# Editing a nanobody against a Demequina YdhG-like protein

The target was the YdhG-like domain-containing protein from Demequina.

Target sequence: MTHEEVERWMGHYDNPMKDVVQRIRQIILASDDRIEETIKWSTPTFTYKGNLASFFPKSTHHATLMFHEGALIPGTFRHLEGSGKEGRAMKIVSIAEAEERRDEINAIVQAWIAWKDGASTAS

Starting nanobody, numbered sequentially rather than by an antibody scheme: EVQLVESGGGLVQPGRSLTLSCAASGFTSSIINMGWYRQAPGKQRELVAAIIFGFPMYADSVKGRFTISRDNAKNSIYLQMNSLRPEDTALYYCAAEENGGGLDYWGQGTQVTVSS

In silico complex, binder last:
């Protein structure tokens, strides 16, 4: 049902970056079948034991993937931008760039899952 | 206990202004995102304005009339609503996303009624 909500949202999404957003979405979901998708804050949001990432839907010159706790995900991720204690952004301007970022996105997803699984087993 | 408490709603005439406040308490982690939703009778709840990762975002129907602000020291957000119209009549809910828990929280809402 949450997949159907995102499909419906994508059907009404009128933005020049729509195809790039769809490609990034497919990359994230293909990284691990434990990742779920839903609509939060009026935008597609990917979850696993918390909010991993959402699209910022108003950008027209790039697809923007907002990692809600991007600063805290263990690892070094070259294309996460931002300062501050928690969130980070990845900006992608084309399908080709989305594919170039595939391995980094997969690494972020896997690091997130490992972090959330490890945190749930800590006492 | 985690709480979001809205205030500032009321009955006002068209063209007037209101300021809504939402105070957050009981959170054990930082609050990443906060914003305002509204729901009119017979309609779906819609996002009105939010501060998402530090960026203000507005529904098209309120741009130029509403302004959201956040006071991080008080874990509070405010919605300045100018030039109110009858179609702004709704129950206004505060919403927040807590860091590290992945949970979203909702207030009980404050009623705004715009009528002659």
């Amino acid at each position: 049902m949450t997949h159907e909500e995102v499909e419906r949202w994508m059907g009404h999404y009128d933005n020049p970056m729509k195809d790039v957003v769809q490609r990034i979405r497919q990359i994230i979901l293909a990284s691990d079948d434990r990742i779920e998708e839903t609509i939060k804050w009026s935008t597609p949001t990917f979850t696993y034991k918390g909010n991993l990432a959402s699209f910022f839907p108003k950008s027209t010159h790039h697809a923007t993937l907002m990692f809600h706790e991007g600063a805290l995900i263990p690892g070094t991720f070259r294309h996460l931008e931002g300062s501050g204690k928690e969130g980070r952004a990845m900006k992608i301007v084309s399908i080709a760039e989305a594919e170039e970022r595939r391995d980094e996105i997969n690494a972020i997803v896997q690091a997130w899952i490992a972090w959330k699984d490890g945190a749930s087993t800590a006492s | 206990e985690v709480q979001l408490v809205e205030s500032g709603g009321g009955l006002v005439q068209p063209g007037r202004s209101l300021t809504l406040s939402c105070a957050a308490s009981g959170f054990t982690s930082s609050i990443i995102n906060m914003g305002w939703y509204r729901q009119a009778p017979g309609k779906q709840r819609e996002l009105v304005a939010a501060i998402i990762f530090g960026f203000p975002m507005y529904a098209d129907s309120v741009k130029g009339r509403f302004t959201i602000s956040r006071d991080n020291a008080k874990n509070s957000i405010y919605l300045q609503m100018n030039s109110l119209r009858p179609e702004d009549t709704a129950l206004y809910y505060c919403a927040a996303e807590e860091n590290g828990g992945g949970l979203d929280y909702w207030g009980q809402g404050t009623q705004v009624t715009v009528s002659s």

All structures and outcomes here were computed, not measured.

## Step 1: I32L, G35S and E97R

For this binder, I32L, G35S and E97R together were predicted to hinder binding greatly. Binder E97 had hydrogen-bonded to target W41, N51 and H68, while binder I32 lay against that histidine. The variant had no reliable pose. A longer, oppositely charged arginine plausibly disrupted the network, though its effect was not isolated.

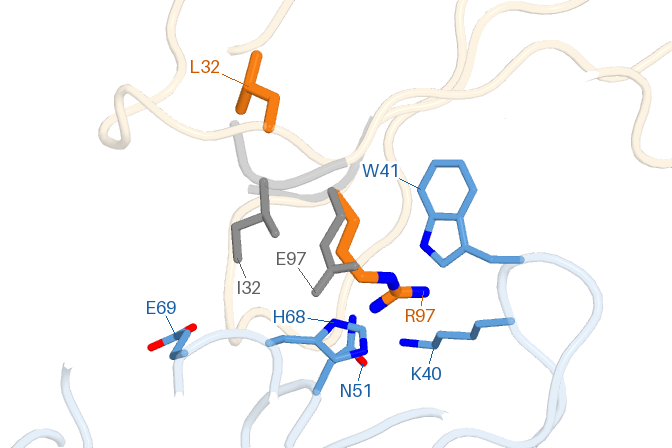
E97R and I32L laid onto the earlier pose, with old side chains gray, new ones orange, and target residues including W41, N51 and H68 blue. These views use one predicted model apiece and draw its polar contacts as dashes; the text counts only contacts that most of the models share.

## Step 2: N33E

Judged against the running best, still the starting design, N33E diminished predicted binding. Binder N33 had rested against target W41. The variant could not be placed confidently, so a poor fit for the longer, charged side chain in this background was only an inference.

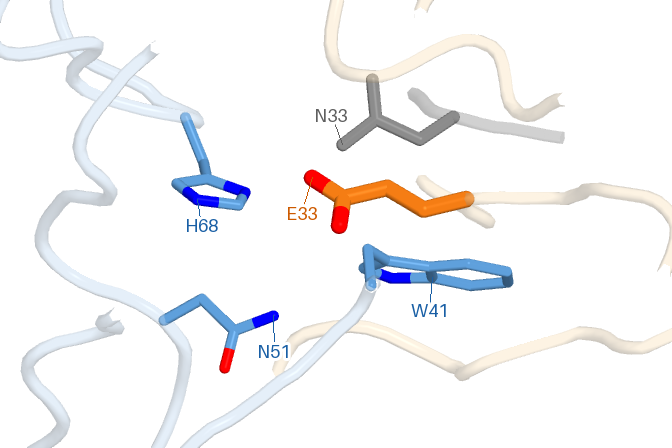
N33E with target W41, N51 and H68.

## Step 3: G35S and D104I

The predicted effect of G35S with D104I was unfavorable. Binder D104 had formed a salt bridge with target K40, which isoleucine cannot do, and binder G35 had grazed target W41, where serine may have lacked room. No dependable pose emerged to check either idea.

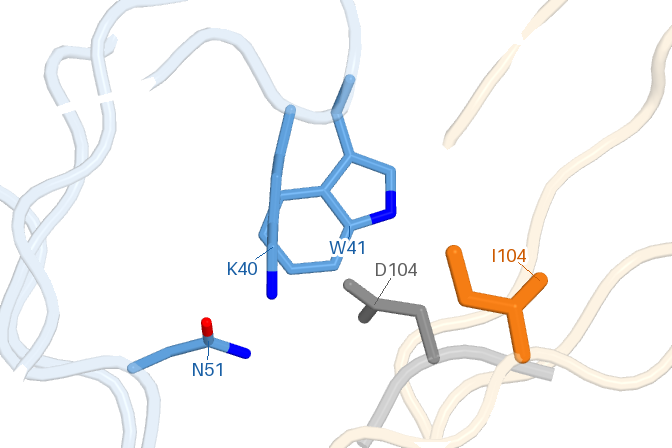
D104I with target K40, W41 and N51.

## Step 4: S30D and F53Y

As for S30D and F53Y, the binder ended up with worse predicted binding. Binder S30 had hydrogen-bonded to target E86, and binder F53 had leaned on target M66 and H68. The new pose was uncertain, but aspartate may have repelled the target glutamate.

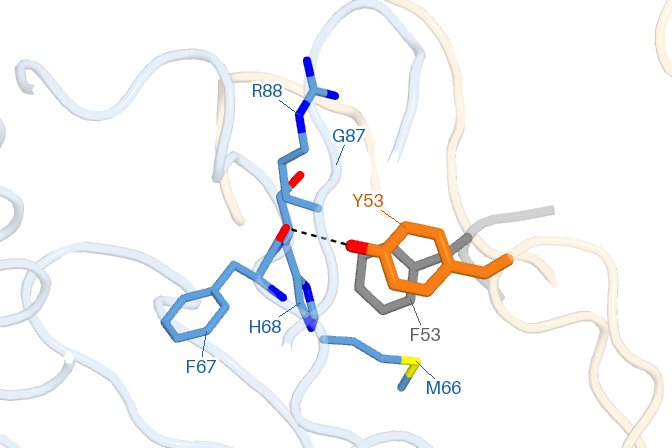
F53Y with target M66, H68, G87 and R88.

## Step 5: F53V

With F53V in place, predicted binding was far stronger, and this variant became the running best. Valine kept the contacts with target M66 and H68 and added G87 and R88. Binder N33 gained a hydrogen bond to target H68, and binder I52 and F55 reached target M66 and T64 respectively, although binder I32 left target H68. The smaller side chain probably let CDR2 settle closer.

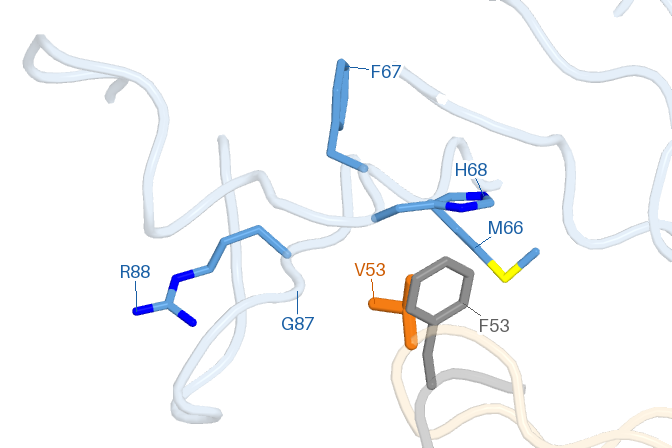
F53V with target M66, H68, G87 and R88.

## Step 6: F55M, M57D and G100S

F55M, M57D and G100S were predicted to hinder binding severely. Binder position 55 lost target T64 and A89, and position 57 lost target T43 and P57. New polar contacts from CDR3 apparently could not make up for thinner packing and a charge beside target F56.

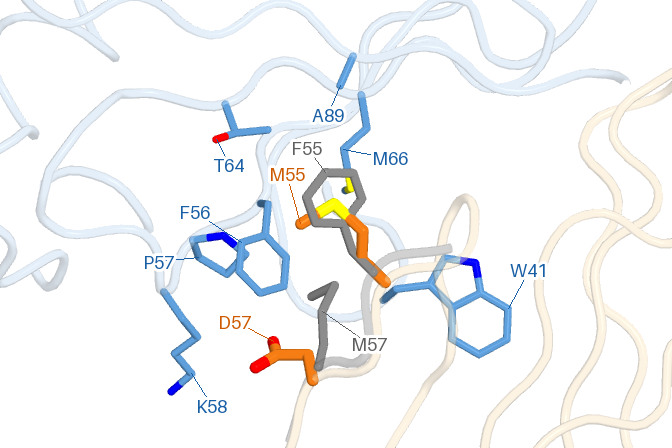
M57D and F55M with target F56, P57, T64, M66 and A89.

## Step 7: A50M, V53I and N99F

Against the running best, A50M, V53I and N99F sharply diminished computed binding. Binder A50 had sat against target W41, and binder V53 among target M66, H68, G87 and R88. All three edits added bulk, suggesting crowding, but there was no trustworthy pose to confirm it.

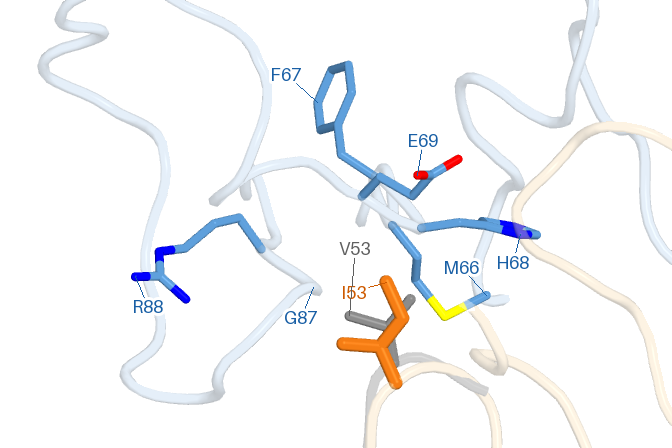
V53I laid onto the earlier pose, with target M66, H68, G87 and R88.

## Step 8: I52P, E97S and G100S

For I52P, E97S and G100S, the computed call was strongly unfavorable. Binder I52 had spanned target W41 and M66, and binder E97 had hydrogen-bonded to target W41, N51 and H68. The variant's placement was unresolved. Proline may have distorted CDR2, but the three effects could not be separated.

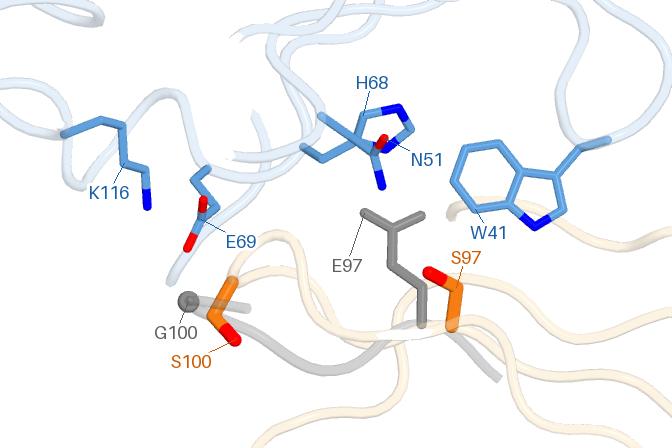
E97S and G100S with target W41, N51, H68 and K116.

## Step 9: V53T and E97D

As for V53T and E97D, modelled binding ended up much worse. Binder T53 kept only target H68, losing M66, G87 and R88, while the shorter binder D97 lost the hydrogen bond to that histidine. Threonine is shaped much like valine, so its lost packing suggested that this patch preferred a methyl to a hydroxyl.

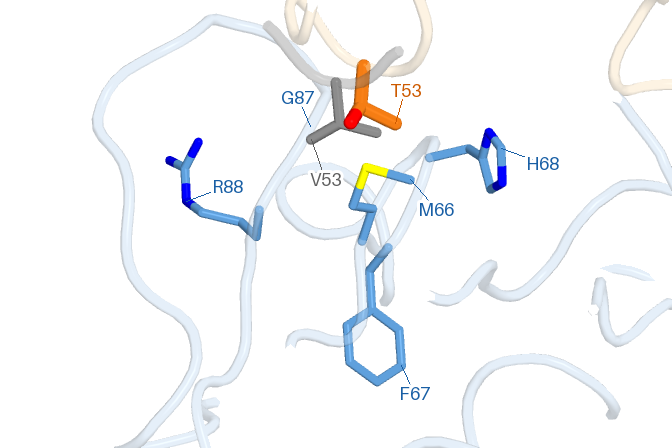
V53T with target M66, H68, G87 and R88.

## Step 10: N33D and G100S

With N33D and G100S in place, predicted binding was weaker than for the running best. Binder D33 still touched target W41 and hydrogen-bonded to target H68, and binder position 100 lost only glancing contacts. Other contacts were gained elsewhere, so the interface did not explain the decline.

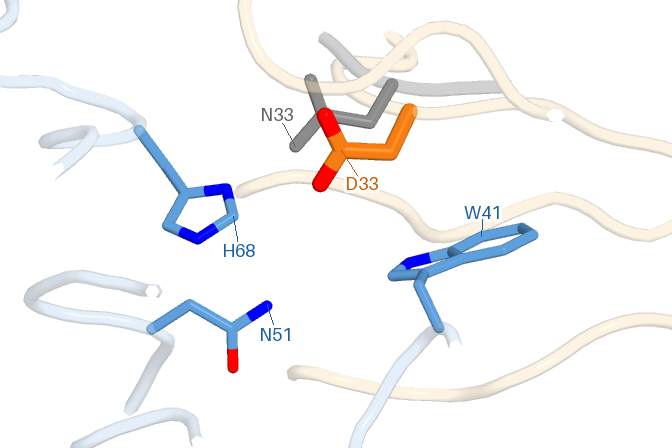
N33D with target W41, N51 and H68.

## Step 11: N33Y, V53H and N99L

For this binder, N33Y, V53H and N99L were expected to hinder binding badly. Binder N33 and V53 had both contacted target H68. No convincing pose was found, and two new rings may have been too bulky around that histidine.

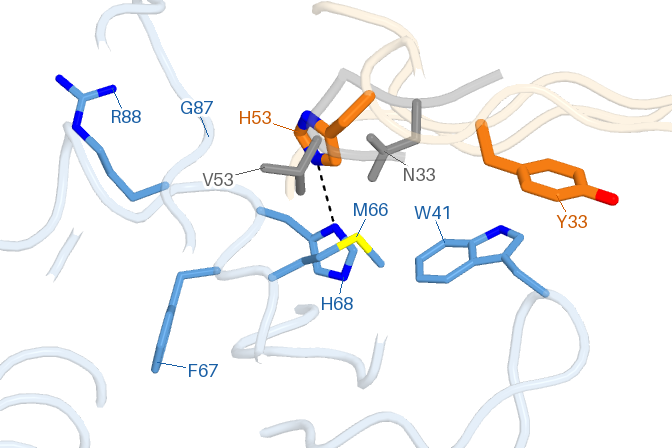
V53H and N33Y with target W41, M66 and H68.

## Step 12: A50V, I52A and A96Y

Compared with the running best, A50V, I52A and A96Y greatly reduced predicted binding. Binder A50 and I52 had both touched target W41, whereas binder A96 had no lasting target contact. The pose was unreliable, but the edits may have misshaped the tryptophan's seat or shifted CDR3.

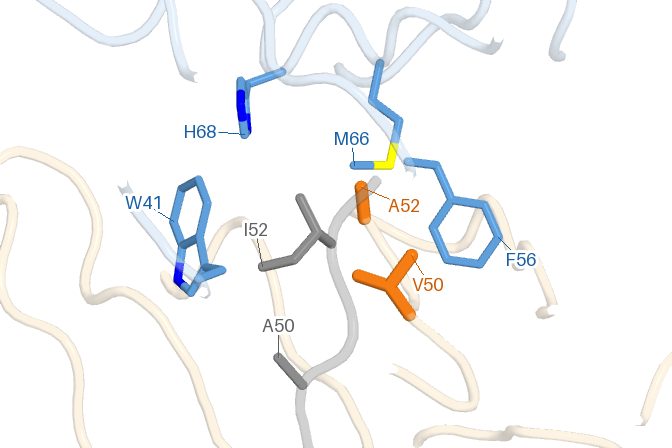
I52A and A50V with target W41, F56 and M66.

## Step 13: I31S, N33E and G101T

The prediction for I31S, N33E and G101T was favorable, and all three joined the running best. Binder S31 took over from S30 in hydrogen-bonding to target E86. Binder E33 kept the hydrogen bond to target H68 and now lay against it instead of target W41, while binder T101 only brushed target K49 and G50.

Binder E97 traded its hydrogen bond to target W41 for a salt bridge with target K40, and binder N99 paired backbones with target N51. N33E alone had fared worse in step 2, so either its effect depended on neighbors such as binder S31 and V53, or the accompanying edits outweighed it.

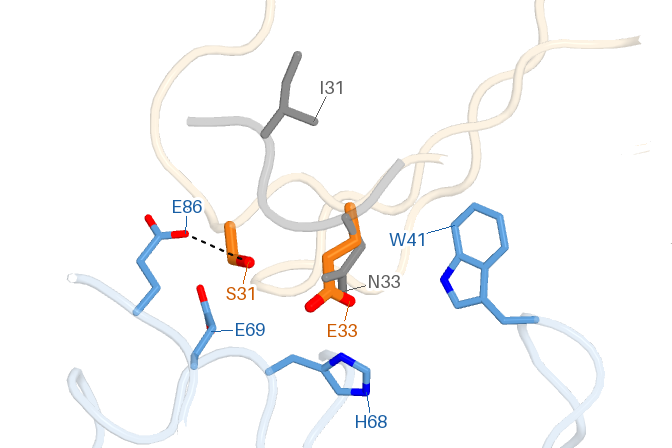
N33E and I31S with target W41, H68, E69 and E86.

## Step 14: M57E and E97S

After M57E and E97S, the binder ended up with far worse computed binding. Binder M57 had covered target F56 and P57, and binder E97 had paired with target K40. No pose was dependable, but as in step 6, an acid may have been costly on that nonpolar patch.

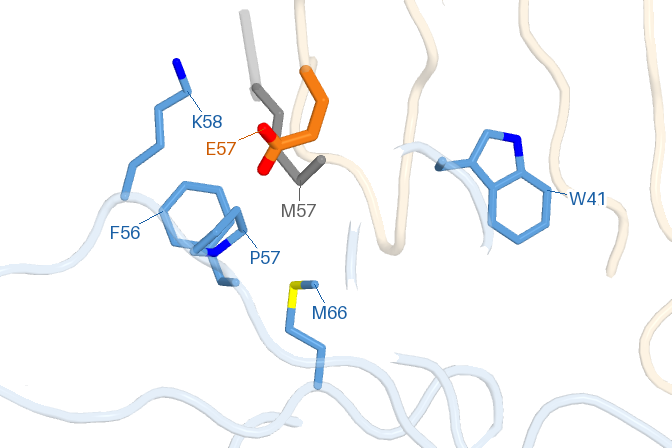
M57E with target F56, P57 and K58.

## Step 15: E33H, F55Y and E97T

With E33H, F55Y and E97T in place, modelled binding was much weaker. Binder H33 still hydrogen-bonded to target H68, but binder Y55 lost target A89, and binder T97 kept target W41 while losing K40 and N51. The tyrosine hydroxyl or the missing polar contacts could have contributed.

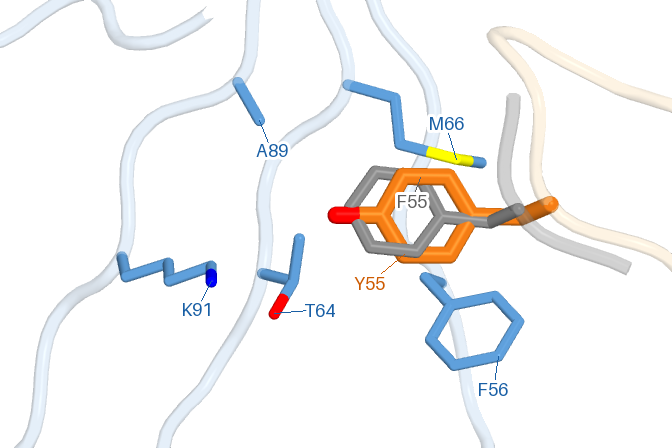
F55Y with target F56, T64, M66 and A89.

## Step 16: G100N

G100N was predicted to be roughly binding-neutral and was not kept. Binder position 100 hydrogen-bonded to target K116 through its backbone both before and after, which probably explained why the added side chain mattered little.

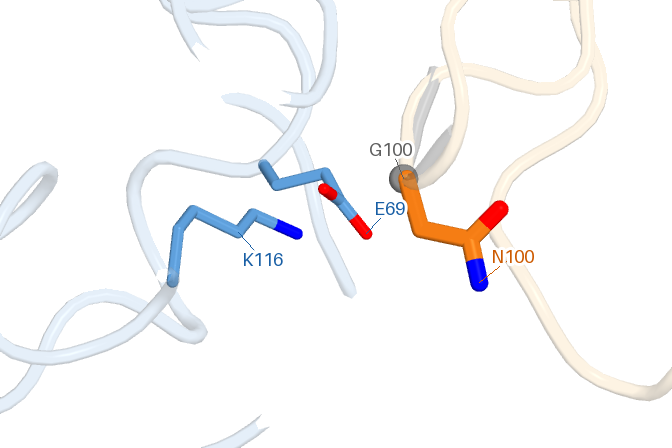
G100N with target E69 and K116.

## Step 17: E33N and Y58D

Judged against the running best, E33N and Y58D diminished predicted binding. Binder D58 gained a salt bridge and a backbone hydrogen bond with target K58. However, binder N33 no longer lay against target H68, though their hydrogen bond remained, and binder Y37 lost its hydrogen bond to the backbone of target W41. Those losses may have outweighed the gains.

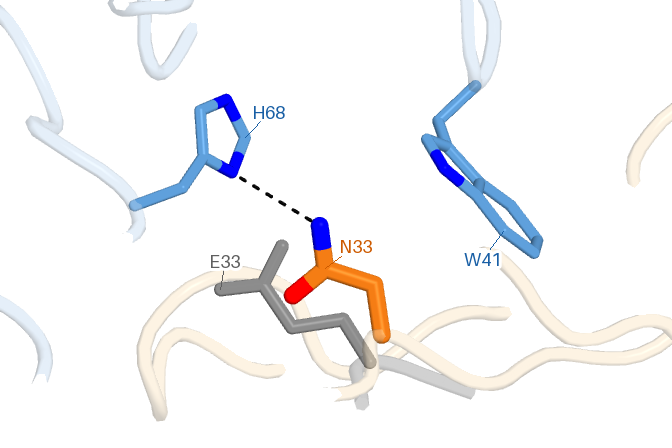
E33N with target W41 and H68.

## Step 18: E97S and G100S

The computed call on E97S with G100S was favorable, and both were kept. Binder S97 still touched target W41 and hydrogen-bonded to target N51, but gave up the salt bridge with target K40. Binder S100 retained the backbone hydrogen bond to target K116.

Serine may have supplied the useful contacts without the cost of burying a charge, while binder D104 paired with target K40. Both edits had appeared in step 8, which cast suspicion on I52P there, although the background also differed.

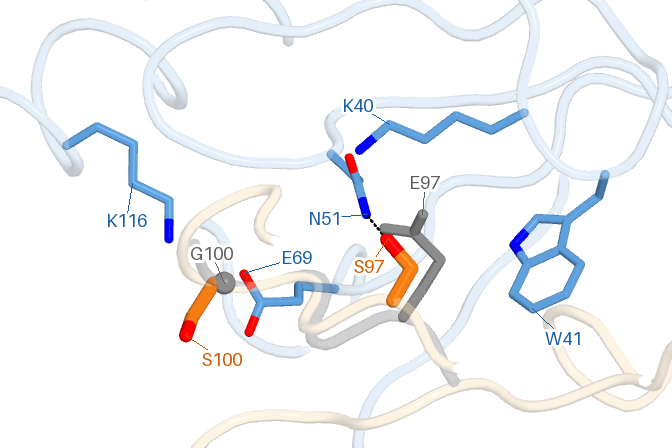
E97S and G100S with target K40, W41, N51 and K116.

## The resulting design and the target's preferences

The best design overall came from step 18. It carried I31S, N33E, F53V, E97S, G100S and G101T, and was predicted to bind far better than the start, with a confidently modelled interface.

Final sequence: EVQLVESGGGLVQPGRSLTLSCAASGFTSSSIEMGWYRQAPGKQRELVAAIIVGFPMYADSVKGRFTISRDNAKNSIYLQMNSLRPEDTALYYCAASENSTGLDYWGQGTQVTVSS

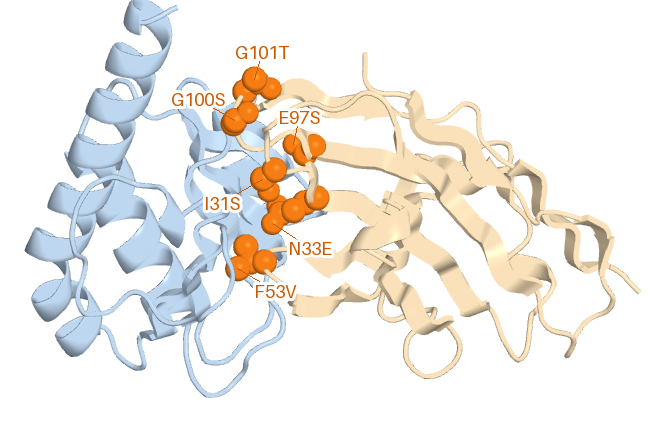
The whole final complex, with the target pale blue, the binder pale orange, and side chains that differ from the start as orange spheres.

The predictions favored a snug seat for target W41, built from binder Y37, L47, A50, I52, A95 and S97. Beside it they favored a nonpolar CDR2 face, with binder V53 against target M66, H68, G87 and R88, and binder F55 and M57 over target F56. The compact valine at position 53 was the only gain traced to a single edit.

Around that core, the favored binder side chains were polar: S31 for target E86, E33 for target H68, and S97 and N99 for target N51. The binder's acidic D60 and D104 met target K58 and K40 respectively, while position 100 reached target K116 through its backbone.

The predictions disfavored variants with extra bulk at binder position 50, proline or alanine at 52, larger or polar residues at 53, replacements for F55, or acids at 57. Most of that evidence came from combined edits, and both N33E and E97S appeared in better and worse variants, so each preference is best judged alongside its neighbors.